# Design review: a minibinder against monkeypox virus profilin

The starting design was a 93-residue minibinder that laid its second and fourth helices across strands and loops of profilin from monkeypox virus.

Target sequence: MAEWHKIIEDISKNNKFEDAAIVDYKTTKNVLAAIPNRTFAKINPGEVIPLITNHNILKPLIGQKFCIVYTNSLMDENTYAMELLTGYAPVSPIVIARTHTALIFLMGKPTTSRRDVYRTCRDHATRVRATGN

Starting design: VNLEEFGNAFNFDFGEGTVEEKVIKNFAKAIDKFNEIVKYLKKQGVPESEIRKVKEMWKKKFEKFLKKLGVDESKREFWVDAFENALENIIKQ

Backbone model:
């Protein structure tokens, strides 16, 4: 079993990030770990399903708030990442990275570079994939 | 195919709200409209290279919109890059 809470804990200690959650997409589609009392903790299975099934998704709901997709390689096994913006102010960068079993959602603060959010989120997913998860 | 007609098919709205709210609202509306146009143009057999000319027209219009709103150059660069990536993602679908 992956150490989902450790990933969230590590993210929480970094002042560059505003929100994070890890959500199963293979079975229950429930939140496995999340920063409490934030938007991503509220992600539900109905929001997960379109992310993995609709390759043309443009404005997904994530925690009941609209986001805007501008790069989508989520289901690509080499990239496994989607890049988004919040569809509301303050506008913040979001990355979703896919492991074999879960989606890692990471939101930067409005001033955090897209590159930092992407690298952090994808690197966590890569490490999890190496464990078979 | 009348590329100028499609290049002019969307007008950015200076409505209400903060600068950020105006930008993200228009961004969201623009990608919806662009998606409709791309679906139509592909059904008419228009090659992607011609559709990318429309994309470039919309990108330039978006940049002018940001300038009129007073968005500084570094933030404009961020927004324009994200907007172009969103439009390119639609074309590649």
């Amino acid at each position: 079993m992956a150490e989902w809470h450790k990933i969230i804990e590590d993210i929480s200690k970094n002042n560059k990030f505003e929100d994070a959650a890890i959500v199963d997409y293979k079975t229950t589609k429930n939140v496995l770990a999340a920063i409490p009392n934030r938007t991503f903790a509220k992600i539900n299975p109905g929001e997960v399903i379109p992310l993995i099934t609709n390759h043309n998704i443009l404005k997904p709901l994530i925690g009941q708030k609209f986001c805007i997709v501008y790069t989508n390689s989520l289901m690509d096994e080499n990239t496994y990442a989607m890049e988004l913006l919040t569809g509301y102010a303050p506008v913040s960068p979001i990355v979703i990275a896919r492991t074999h079993t879960a989606l890692i959602f990471l939101m930067g603060k409005p001033t955090t570079s897209r590159r930092d959010v992407y690298r952090t989120c994808r690197d966590h997913a890569t490490r999890v994939r190496a464990t078979g998860n | 195919v009348n590329l100028e007609e499609f290049g002019n098919a969307f007008n950015f709205d200076f409505g209400e709200g903060t600068v950020e709210e105006k930008v993200i609202k228009n961004f969201a509306k623009a990608i919806d409209k662009f998606n409709e146009i791309v679906k139509y143009l592909k059904k008419q057999g228009v090659p992607e290279s011609e559709i990318r000319k429309v994309k470039e027209m919309w990108k330039k219009k978006f940049e002018k919109f940001l300038k009129k709103l007073g968005v500084d150059e570094s933030k404009r660069e961020f927004w324009v890059d994200a907007f172009e990536n969103a439009l390119e993602n639609i074309i590649k679908q």

On helix 2, the binder's E20, I24 and F27 covered a patch around target I68 and V91, while binder D32 formed a salt bridge with target K59. Helix 4 ran past the target's V91, L85, R114, Y70 and L58. All structures and binding outcomes here were computed, and none was measured in a laboratory.

## A28S

With A28S in the binder, predicted affinity held. On helix 2, alanine had only grazed target K59 and I68, whereas serine hydrogen-bonded to K59. The new bonding brought no clear benefit, so the starting sequence remained the working design.

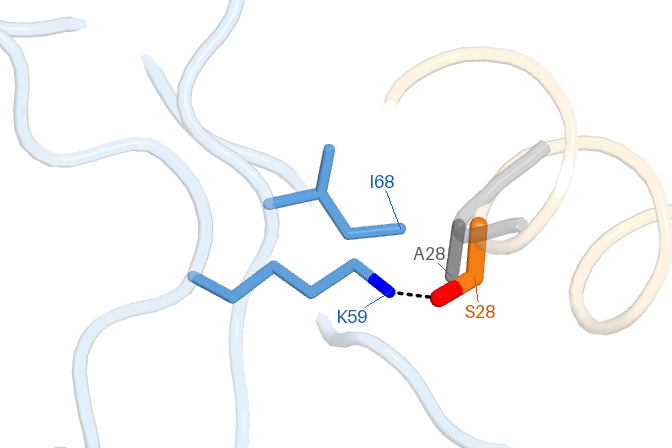
A28S, with the old side chain in gray, the new one in orange, and target K59 and I68 in blue. Only one of the repeated predictions is pictured each time, with dashes for its possible hydrogen bonds; the text goes by what most predictions agree on, which may be fewer bonds.

## F78I

The prediction for F78I was a large loss of binding. The helix 4 phenylalanine had rested against target L85 and R114, but the shorter, branched isoleucine hardly reached R114. The substitution was dropped.

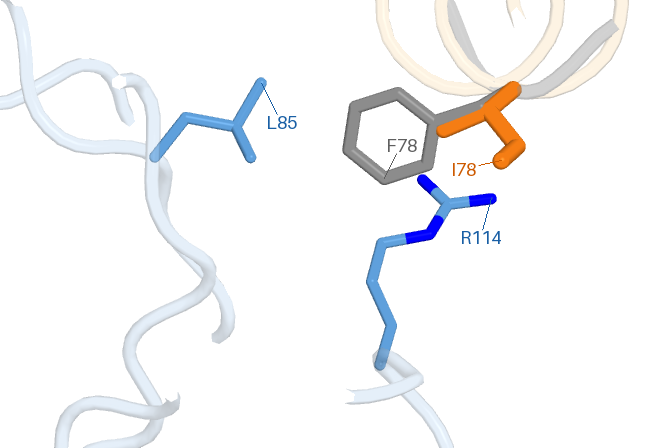
F78I beside target L85 and R114.

## F78Q

F78Q made the modelled binder stick far less tightly. Glutamine also gave up target L85 and only brushed R114. Since both a hydrophobic and a polar replacement fared badly, the ring's size and shape probably mattered, and F78 stayed.

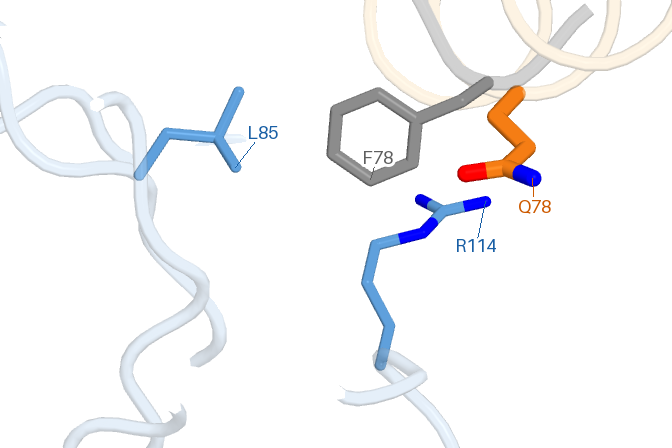
F78Q beside target L85 and R114.

## A86I

When A86I went into helix 4, predicted affinity fell sharply. Isoleucine kept alanine's contact with target Y70 and added I68, but binder I24 lost target I68, and binder D81 lost its salt bridge to target R114. The extra bulk may have disturbed a close fit, and alanine was retained.

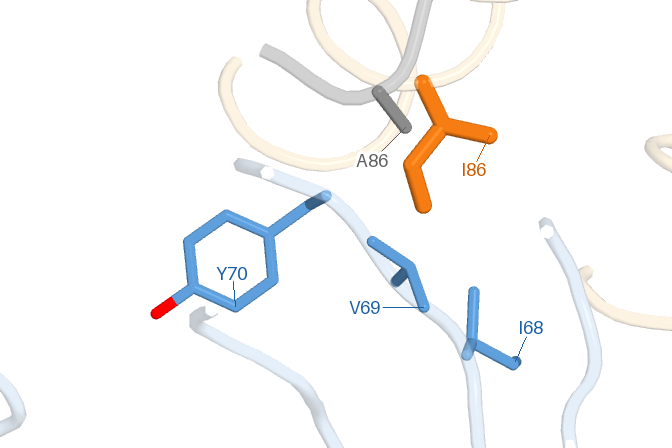
A86I with target I68, V69 and Y70.

## E77D

The computed verdict on E77D was essentially no change. Neither acid made steady contact with the target from this helix 4 position, which plausibly explained the tolerance. The working design kept glutamate.

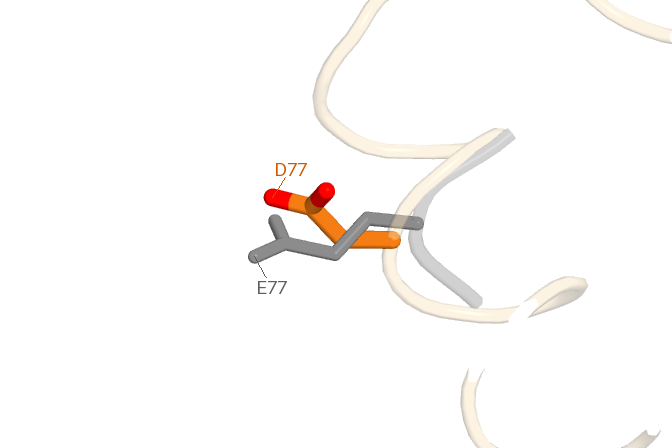
E77D, with no target residue near enough to draw.

## W79K and A82Y

Together, W79K and A82Y loosened predicted binding. On helix 4, tyrosine engaged target Y70, L85 and P93 where alanine had made only glancing contacts. However, lysine largely surrendered tryptophan's contact with target V91, and binder F78 lost target R114. Either substitution could have been responsible, and neither was kept.

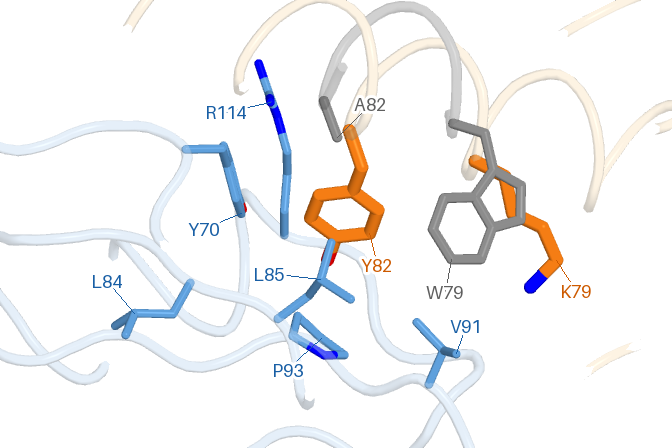
W79K and A82Y among target Y70, L85, V91, P93 and R114.

## N85D

With N85D in place, predicted affinity rose. Asparagine on helix 4 had leaned against target Y70. Aspartate kept that contact, added target T71 and took over the salt bridge to target R114 from binder D81. Position 85 may have been the better place from which to offer that arginine a negative charge. This variant became the working design.

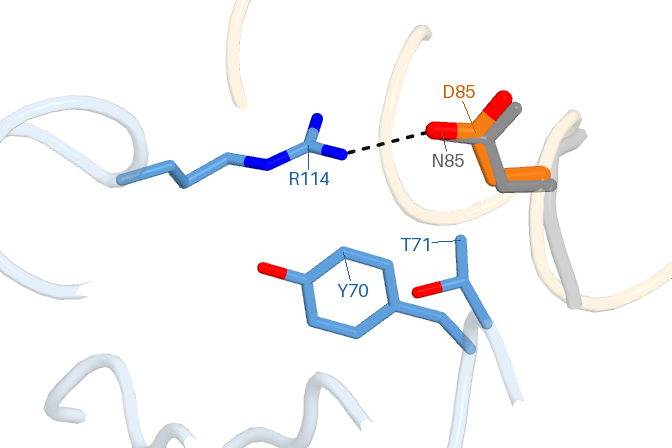
N85D with target Y70, T71 and R114.

## E20Y and N89L

The predicted result for E20Y with N89L was a large loss. Binder E20 had touched target P90 and V91 and hydrogen-bonded to the V91 backbone, while binder N89, on helix 4, had met target Y70. The variant could not be placed reliably on the target, leaving no new contacts to interpret, and was discarded.

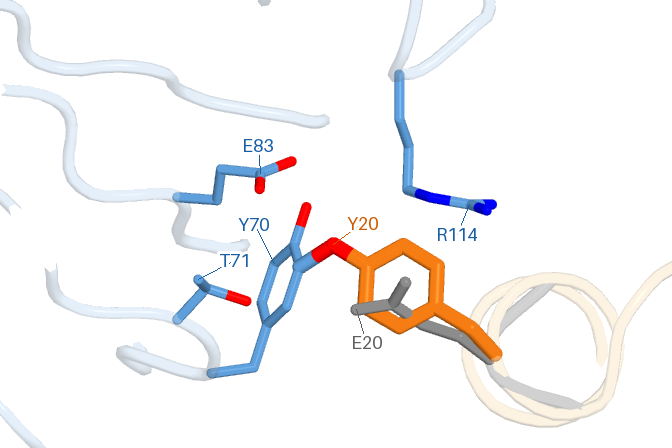
E20Y near target Y70, T71, E83 and R114, with the old binder overlaid on the new pose.

## Q93N

Put simply, Q93N made the binder stick less tightly in the prediction. The terminal glutamine had hydrogen-bonded to the backbone of target N56. Asparagine still bonded to that residue, but no longer to its backbone, and binder D85 lost target Y70. Glutamine's longer reach may have mattered, and it stayed.

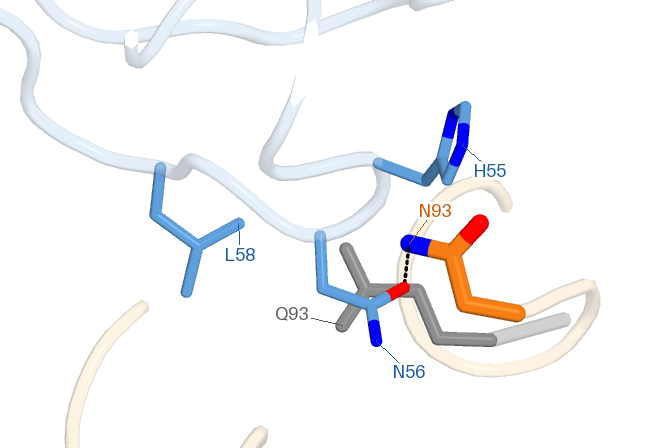
Q93N with target H55, N56 and L58.

## A28S and K75R

When A28S and K75R went in together, predicted affinity rose. Serine again hydrogen-bonded to target K59. On helix 4, lysine had lacked a steady partner, whereas arginine bonded to the backbone of target V91 and P110, a role suited to its broad guanidinium group. Since A28S alone had been neutral earlier, K75R was the likelier contributor, though it was never tested alone. Both were carried forward.

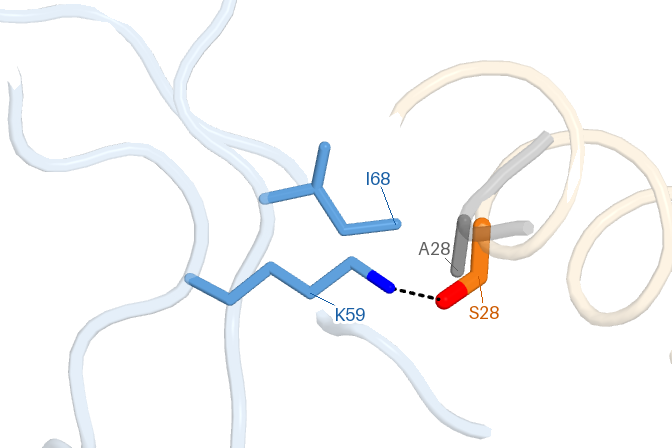
A28S beside target K59 and I68.

## E20T and D32Y

The computed verdict on E20T with D32Y was a large loss. Helix 2 gave up both its hydrogen bond to the backbone of target V91 and its salt bridge to target K59. Neither new residue found a lasting contact, and the binder sat differently, suggesting that one or both acids had helped position it. The pair was dropped.

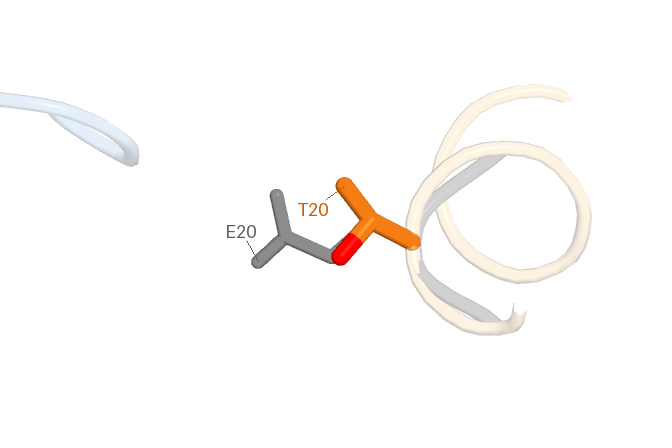
E20T, with the old binder overlaid on the new pose and no target residue near enough to draw.

## S28K and N35D

S28K and N35D weakened the binder's modelled hold. These helix 2 positions had met target K59 and L58 respectively, but in an altered pose they met target V91 and A89. Repulsion between the new lysine and target K59 was one possible cause. The working design was unchanged.

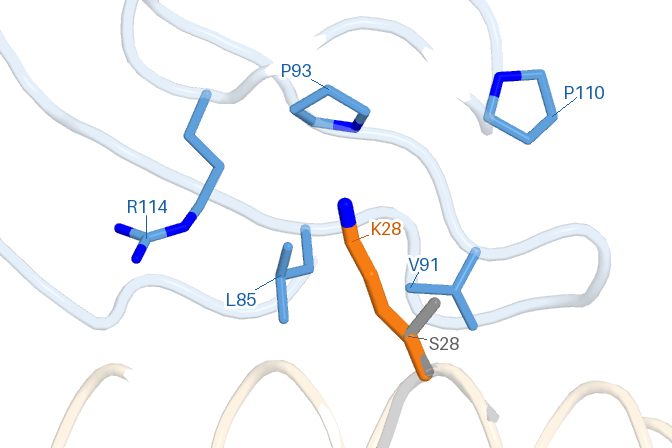
S28K near target L85, V91, P93, P110 and R114, with the old binder overlaid on the new pose.

## E20L and W79V

With E20L and W79V in the binder, predicted affinity fell. Leucine could not reproduce glutamate's hydrogen bond to target V91, and the small valine lost tryptophan's contacts with target L85 and V91. Binder R75 also lost its bonds to the target backbone. The combined retreat around V91 probably explained the result, and neither substitution was kept.

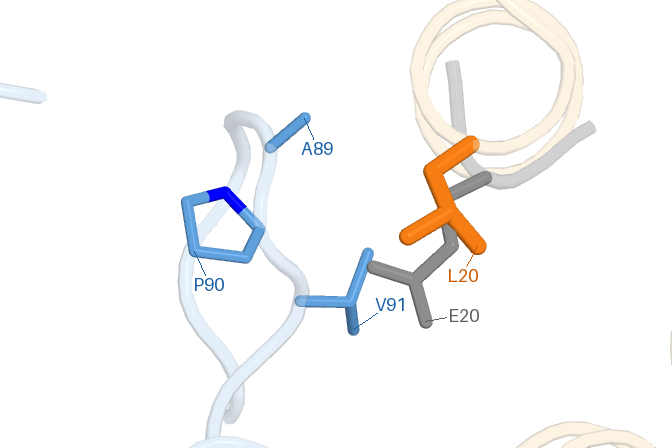
E20L beside target A89, P90 and V91.

## D13E and N89L

The prediction for D13E with N89L was a gain in binding. Leucine settled against target V69 and Y70, a nonpolar strand surface that asparagine had only skimmed, although binder E20 lost its hydrogen bond. Binder position 13, in a loop, had no steady contact before or after. N89L therefore seemed the likelier source of the gain, which cast suspicion on E20Y in the earlier pairing. D13E and N89L both joined the working design.

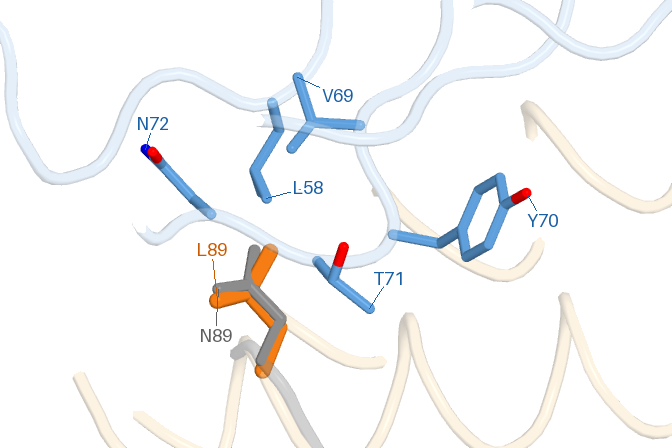
N89L among target L58, V69, Y70, T71 and N72.

## F27M and Q93N

F27M with Q93N made the modelled binder stick far less tightly. On helix 2, methionine kept phenylalanine's contact with target L85 but lost I68, and the terminal residue lost its hydrogen bond to target N56. Q93N alone had cost less in an earlier design, suggesting that removing the ring added to the damage. Both were rejected.

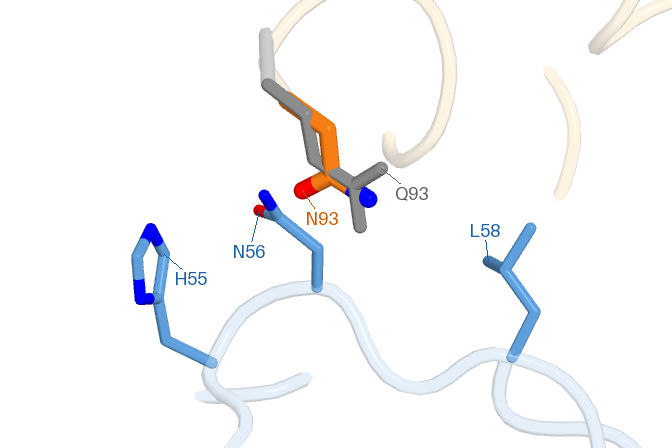
Q93N near target H55, N56 and L58.

## W79F and A82I

When W79F and A82I were introduced, predicted affinity rose slightly. Phenylalanine retained target V91 but released L85, while isoleucine extended position 82's contact from target Y70 to L85 and R114 as well. The smaller ring and larger aliphatic neighbour may have shared this surface a little better, though their effects were not separated. Both were carried forward.

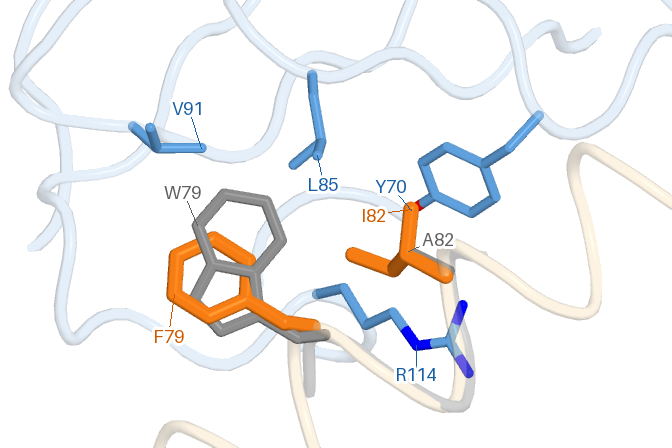
W79F and A82I with target Y70, L85, V91 and R114.

## D32M and Q93T

The computed verdict on D32M with Q93T was no appreciable change. Methionine lay against target K59 in place of the salt bridge, and threonine scarcely reached target N56. The contacts did not explain why losing these polar bonds cost so little. The variant was not adopted.

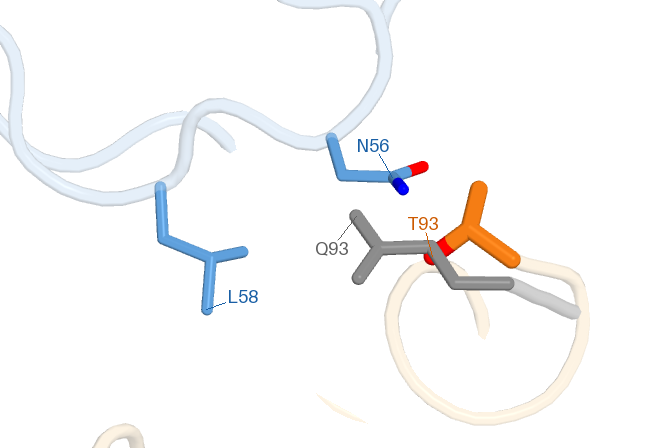
Q93T beside target N56 and L58.

## I90V

I90V left the binder sticking about as tightly as before in the prediction. Both side chains touched target L58 from helix 4, so the smaller hydrophobe apparently sufficed. The working design kept isoleucine.

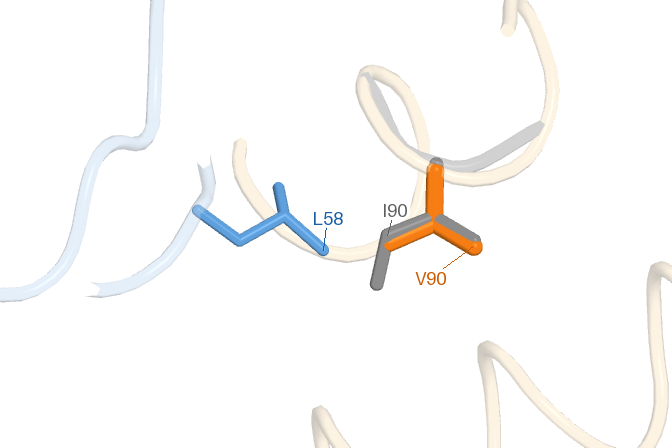
I90V beside target L58.

## The final design

The best design carried D13E, A28S, K75R, W79F, A82I, N85D and N89L. Its predicted binding was far better than the starting design's, and its interface was modelled with confidence.

Final sequence: VNLEEFGNAFNFEFGEGTVEEKVIKNFSKAIDKFNEIVKYLKKQGVPESEIRKVKEMWKKKFEKFLKKLGVDESRREFFVDIFEDALELIIKQ

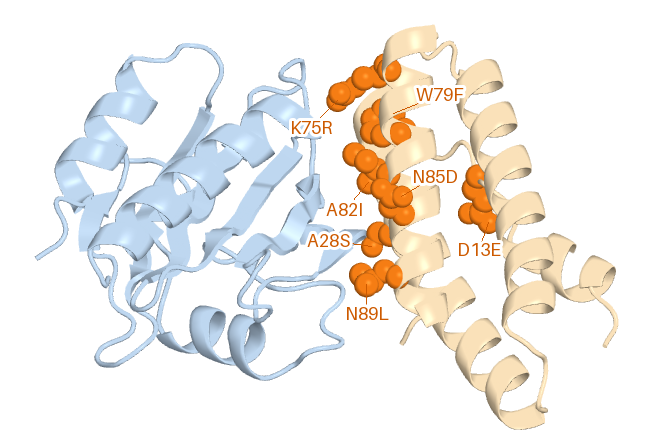
The final complex, with the target in pale blue, the binder in pale orange and side chains that differ from the start as orange spheres.

## What this target wants from a binder

The predictions favored hydrophobic coverage of the target's I68, V69, Y70, L85 and V91. The binder supplied it with aromatic rings at 27, 78 and 79, aliphatic side chains at 24, 82 and 89, and a small alanine at 86. Evidence was most direct for F78 and A86, since I24 was never varied and the others changed only in pairs.

Around that patch, the predictions favored aspartate at binder position 85 facing target R114 and, less certainly, arginine at 75 and glutamate at 20 bonding to the target backbone. Glutamine was preferred to asparagine at 93, although its backbone bond and the D32 salt bridge were dispensable in one variant.

The changes to avoid, on these predictions, were removing the ring at binder position 78 and adding bulk at 86. Paired substitutions also argued against replacing E20, losing the rings at 27 or 79, and combining lysine at 28 with aspartate at 35.